Tuning a nanobody against a Hymenobacter thioredoxin domain-containing protein

The starting design was a 126-residue nanobody (VHH) that the model could not place with confidence on its target, a thioredoxin domain-containing protein from Hymenobacter.

Target, possibly one domain of the protein: MKIIDTNDEGLRTLIHDYPRVLAKFTSSNCPICELLAPPFERFALDTTYQTTAFLRLDASENPVARKMMDTKVAPFFVSYCRGQLVECDTLRTEEEVLQMLRQLQGCTDTAAVPV

Starting design: QVQLVESGGGLVQAGGSLRLSCAASGRASGINVYGWFRQAPGKEREIVGAIRMYDGSTYYADSVRGRVTISRDYAQNTVYLQMNSLKPEDTAVYYCAADEFLYNLDPLRPEDFDYWGQGTQVTVSS

The two are predicted to dock like this:
Amino acid sequence: MKIIDTNDEGLRTLIHDYPRVLAKFTSSNCPICELLAPPFERFALDTTYQTTAFLRLDASENPVARKMMDTKVAPFFVSYCRGQLVECDTLRTEEEVLQMLRQLQGCTDTAAVPV
Amino acid sequence: QVQLVESGGGLVQAGGSLRLSCAASGRASGINVYGWFRQAPGKEREIVGAIRMYDGSTYYADSVRGRVTISRDYAQNTVYLQMNSLKPEDTAVYYCAADEFLYNLDPLRPEDFDYWGQGTQVTVSS
């Protein structure tokens, strides 16, 4: 699936449009953001993740994304399962991104009531 | 897009208990954090506690710790505030607040929340 460049308003809508969402928050002057851009694109195009939406937001232009980061720095990743935030953190390596993405694949398309 | 309605307030004797409910409607399935706040006359609105919907984690302010429990009914998009051992100083309007994007349950401020209910009065008589 093609990466969706979006903003705070789009984030609010898109997390409900797909069963699984992985969002990447970037900033200006972010070498690690640039380092992780190719693997993020590669994961988005991987058929393993074809039902997962991959979003990208510039945190410097998006106050909600900035609020979610709190005191952490870019690149900041957030995963959603059926519109519900699962986990978020600053990630620095391709393997860390892959681990969050694999954890997200445990999100089922069928509704299950959390305990 | 999200509407919150509190209920369950009323008059109760000191030492008594009350359960407040916050029913969410609209796009409530995306709410990640609910907060309970209260405001006594002439005071600023203060946090009572918060719950993260995904995993049920909770936070309680020190002033109420041990006397309150926040719980959720995920299927009904409803959260509850159970208050026990009520004291006259617990008299306040109690508000439910919600946000789609908050994750941390560190002491949260009113300005951190986008959605608010109308409030329900709790009066504790001596």

All structures and outcomes here are computed predictions, with no experiments behind them. Numbering runs sequentially along each chain, without an antibody scheme. Each candidate was made from the best design at that point, called the parent sequence.

1. F101E swapped an aromatic ring in the binder's CDR3 for an acid. With the parent sequence unplaced, F101 had no known partners. As long as F101E was included, the binder was predicted to underperform the parent sequence. Its placement stayed uncertain, though lost hydrophobic surface may have mattered.

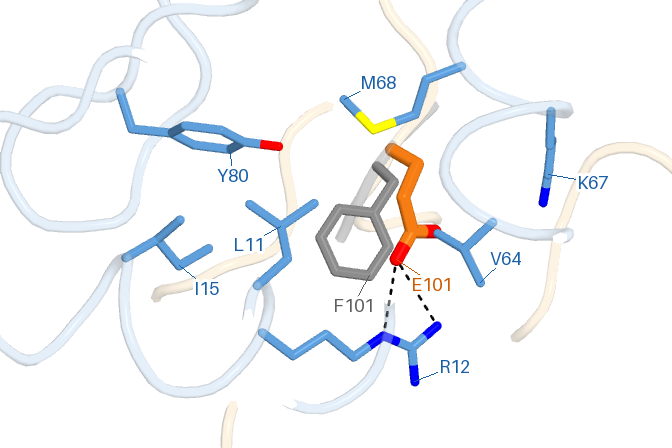
F101E with target residues including L11, R12, V64 and M68, showing the old side chain in gray, the new one in orange and the target's residues in blue. Only one of the repeated predictions is pictured each time, with dashes for its possible hydrogen bonds; some don't hold up in repeat predictions, and the text doesn't count them.

2. Y54P put proline in place of a CDR2 tyrosine, also without assignable contacts. Given this change, the candidate was expected to fall short of the parent sequence in binding. No reliable pose emerged. Proline restricts the backbone and lacks an amide hydrogen, which may have disturbed the loop.

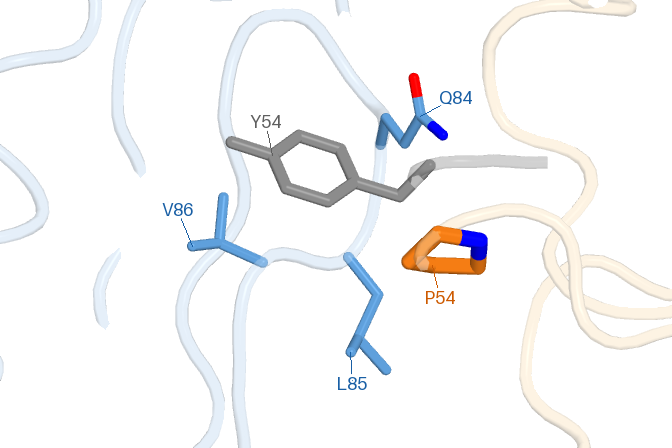
Y54P with target residues Q84, L85 and V86.

3. R27E reversed the charge of a CDR1 residue whose partners were unknown. Per the model, binding moved neither up nor down, and the change was left behind. The complex remained unsettled, with no sign that this charge mattered.

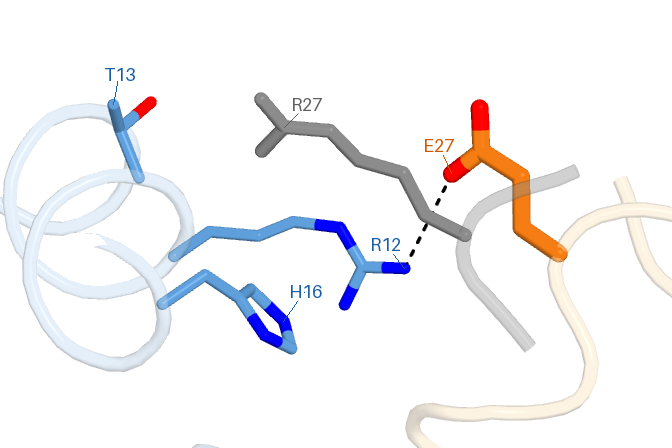
R27E with target residues R12, T13 and H16.

4. Y54I replaced the same unplaced CDR2 tyrosine with a branched aliphatic residue. Incorporating it was predicted to leave affinity about the same, so tyrosine stayed. I54 only grazed target L85. Tolerance of isoleucine suggested that proline's problem went beyond losing the ring.

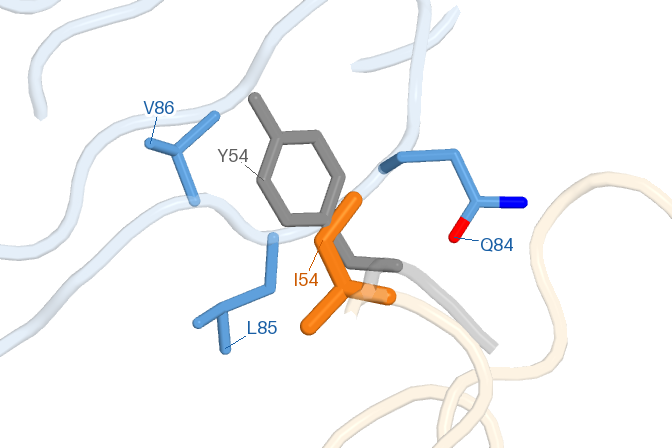
Y54I with target residues Q84, L85 and V86.

5. F101L exchanged the CDR3 phenylalanine, still without defined contacts, for a smaller hydrophobic residue. This candidate was modelled to bind worse. It found no convincing pose, but the result hinted that hydrophobicity alone was insufficient here.

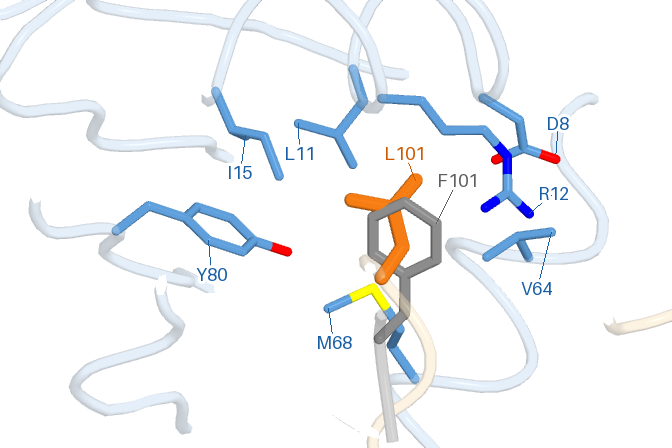
F101L with target residues including L11, I15, V64 and M68.

6. E100R turned a CDR3 acid with no established partner into a base. As long as E100R was present, the binder was expected to trail the parent sequence. Its position was too uncertain for contacts to explain why.

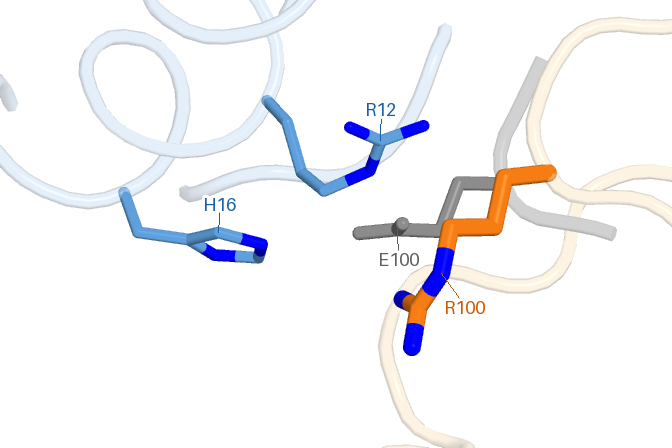
E100R with target residues R12 and H16.

7. N32L replaced a polar CDR1 amide, its contacts undetermined, with a hydrophobic side chain of similar size. Given N32L, predicted binding fell short of the parent sequence. There was again no dependable pose, although the position may have preferred polarity.

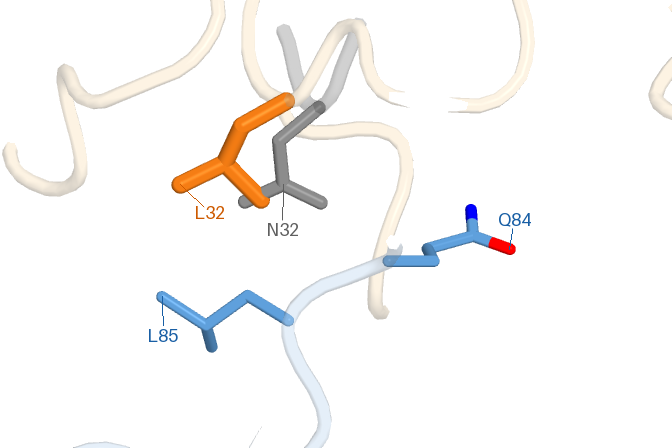
N32L with target residues Q84 and L85.

8. I31N made the neighboring CDR1 isoleucine, likewise without known partners, polar. Computed binding held roughly level, and the change was not kept. The binder remained unplaced, so asparagine offered no evident advantage.

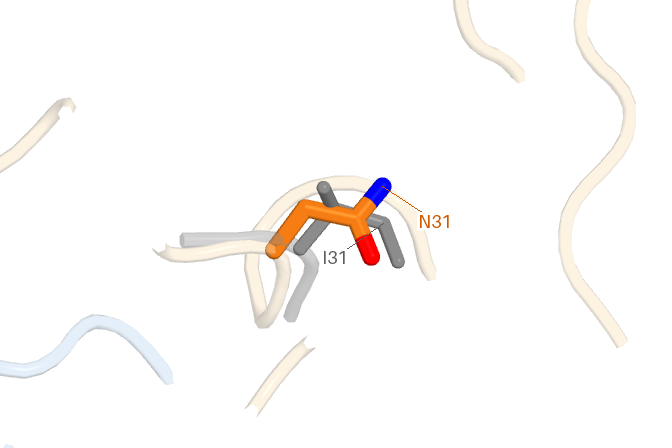
I31N, with no target residue near enough to be drawn.

9. F101R put a positive charge in place of the CDR3 ring, whose surroundings were still unresolved. Incorporating it was predicted to reduce affinity, and no clear pose appeared. With glutamate, leucine and arginine all worse, the ring's size and flat shape probably mattered.

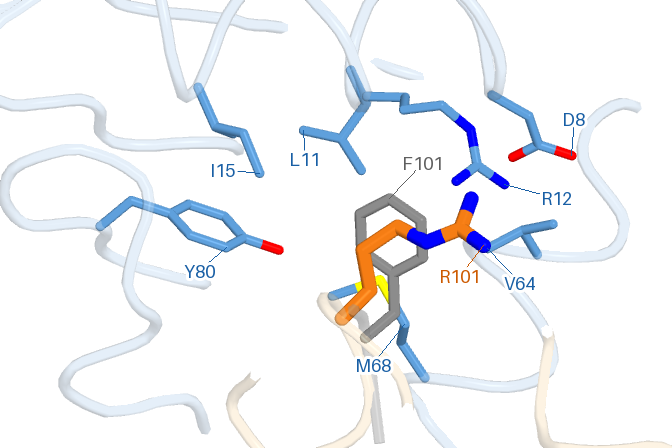
F101R with target residues including D8, L11, R12 and M68.

10. N32S shortened the CDR1 asparagine, which had no assigned contacts, to serine. The candidate was predicted to bind better and became the parent sequence. S32 rested against target L85, a strand residue. Taken with the leucine result, this suggested that a small polar side chain let the loop approach that strand.

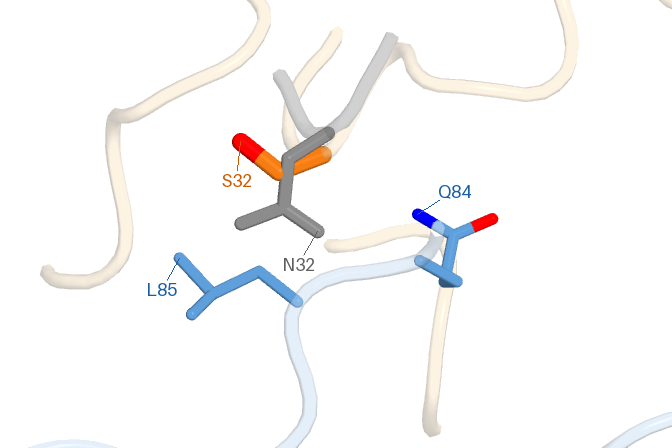
N32S with target residues Q84 and L85.

11. I31Y enlarged a CDR1 isoleucine whose backbone now hydrogen-bonded to target Q84. With I31Y included, the binder was predicted to outbind the parent sequence by a wide margin, and the change was carried forward alongside N32S. Y31 lay against target H16, plausibly a favorable meeting of rings. Binder S29 gained a hydrogen bond to H16, S32 gained one to the backbone of target L85, and M53 settled against target Q84. Binder Y54 and Y74 lost their contacts with Q84. The benefit may therefore have come partly from reseating the loops.

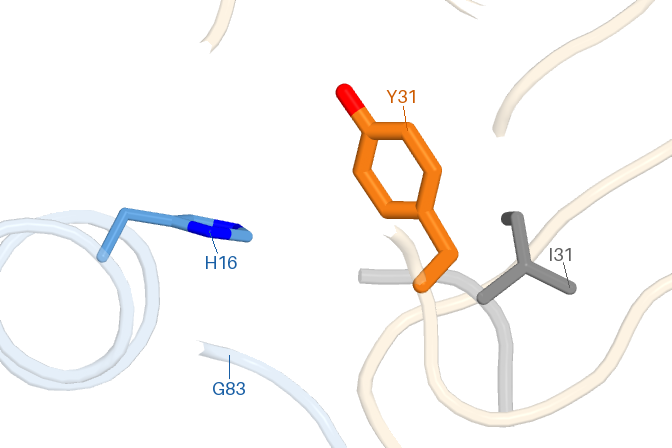
I31Y with target residues H16 and G83.

12. D114W replaced a CDR3 aspartate that formed a salt bridge with target R12. Given this change, the candidate was expected to roughly equal the parent sequence in binding, so aspartate stayed. Binder W114 and E100 both gained packing against R12, while Y115 lost its hydrogen bond to it and Y103 lost contact with target C88. The new packing seemingly offset the losses.

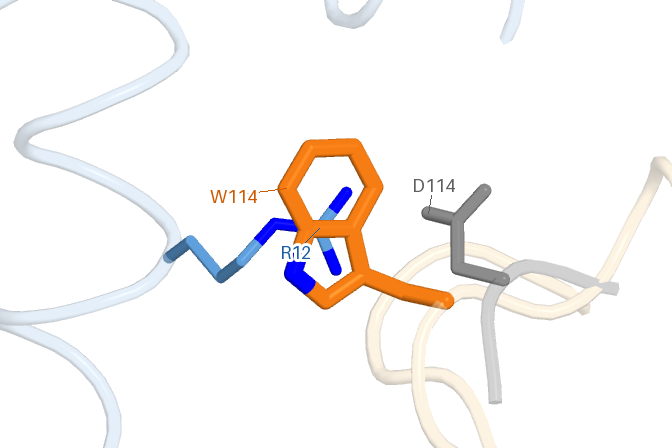
D114W with target residue R12.

13. Y103F removed the hydroxyl from a CDR3 tyrosine that leaned on target L85 and C88. Per the model, binding moved sharply downward, and the binder could no longer be placed reliably. The contacts did not explain so large a drop, since phenylalanine keeps the ring and no hydrogen bond had been identified for the hydroxyl.

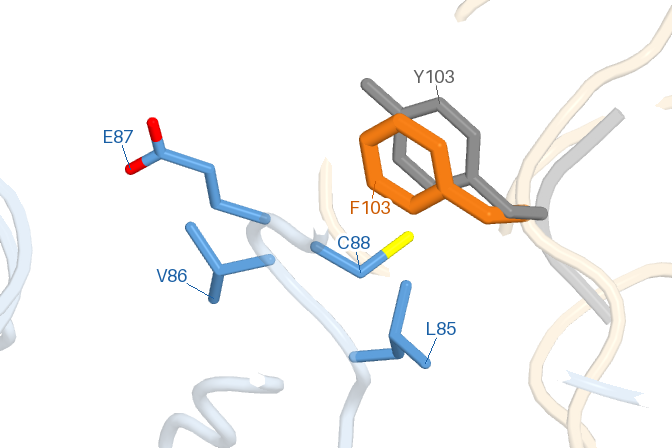
Y103F with target residues L85, V86, E87 and C88.

14. Y31D put a short acid in place of the CDR1 ring that lay against target H16. Incorporating it was predicted to reduce affinity greatly, and the defined pose was lost. Aspartate, like isoleucine and asparagine earlier, probably could not supply the broad surface that tyrosine offered.

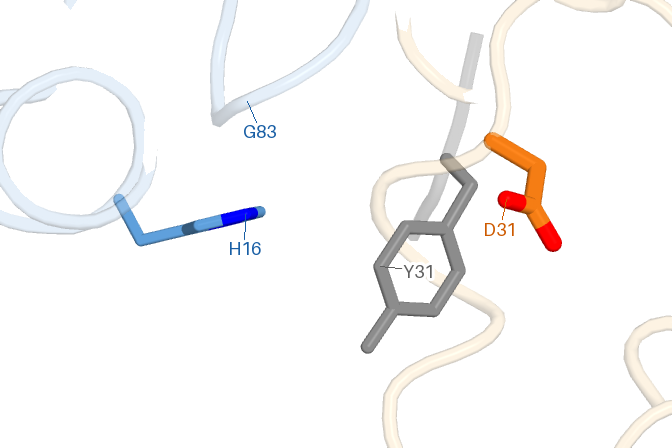
Y31D with target residues H16 and G83.

15. G30N added an amide side chain to a CDR1 glycine that only brushed target H16, R82, G83 and Q84. The candidate was modelled to bind better, and the change was kept. N30 hydrogen-bonded to the backbone of target R82, and binder framework residue Q76 gained a hydrogen bond to target Q84. At target H16, binder A28 took over packing from R27, and S29 lost its hydrogen bond. Anchoring CDR1 to the target's loop likely outweighed those losses.

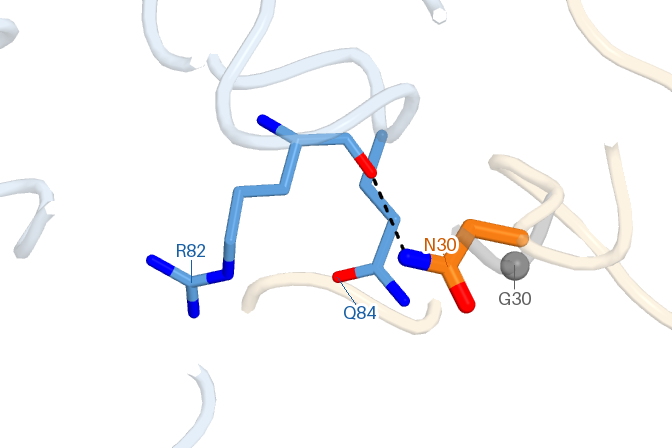
G30N with target residues R82 and Q84.

The best design overall combined G30N, I31Y and N32S. It was predicted to bind far better than the start, with a confidently modelled interface.

Final design: QVQLVESGGGLVQAGGSLRLSCAASGRASNYSVYGWFRQAPGKEREIVGAIRMYDGSTYYADSVRGRVTISRDYAQNTVYLQMNSLKPEDTAVYYCAADEFLYNLDPLRPEDFDYWGQGTQVTVSS

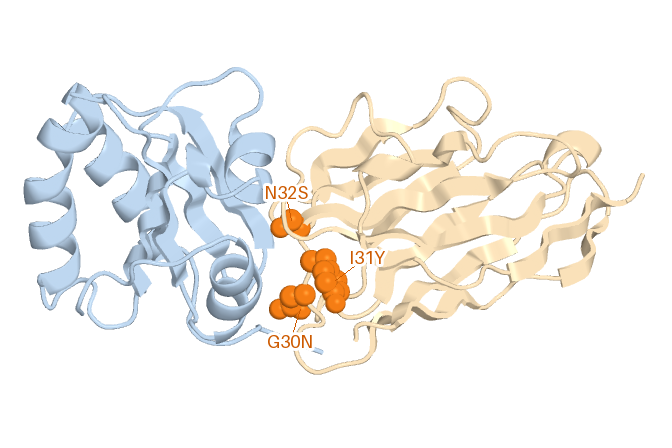
The whole final complex, with the target in pale blue, the binder in pale orange and the side chains that differ from the start as orange spheres.

For this target, the predictions favored a CDR1 fitted to target H16 and the stretch from R82 to L85. That meant a hydrogen-bonding amide at binder position 30, tyrosine at 31 and a small polar residue at 32, with 30 and 32 both engaging target backbone. Y31 was not among the final design's main contacts, so its role may include shaping the loop. Nearby, binder M53 and Q76 met target Q84, and Y54 covered target C81 and V86.

In CDR3, the predictions favored the original residues. Binder F101 sat among target L11, R12, V64 and M68, a largely hydrophobic patch suited to an aromatic ring. Binder E100 formed a salt bridge with target R12 and a hydrogen bond to H16, which may explain why arginine fared worse there. Binder D114 and Y115 also held R12, although tryptophan was tolerated at 114, and Y103 lay along target L85, E87 and C88. The changes to avoid, by these predictions, were aspartate at 31, leucine at 32, proline at 54, arginine at 100, loss of the ring at 101 and loss of the hydroxyl at 103.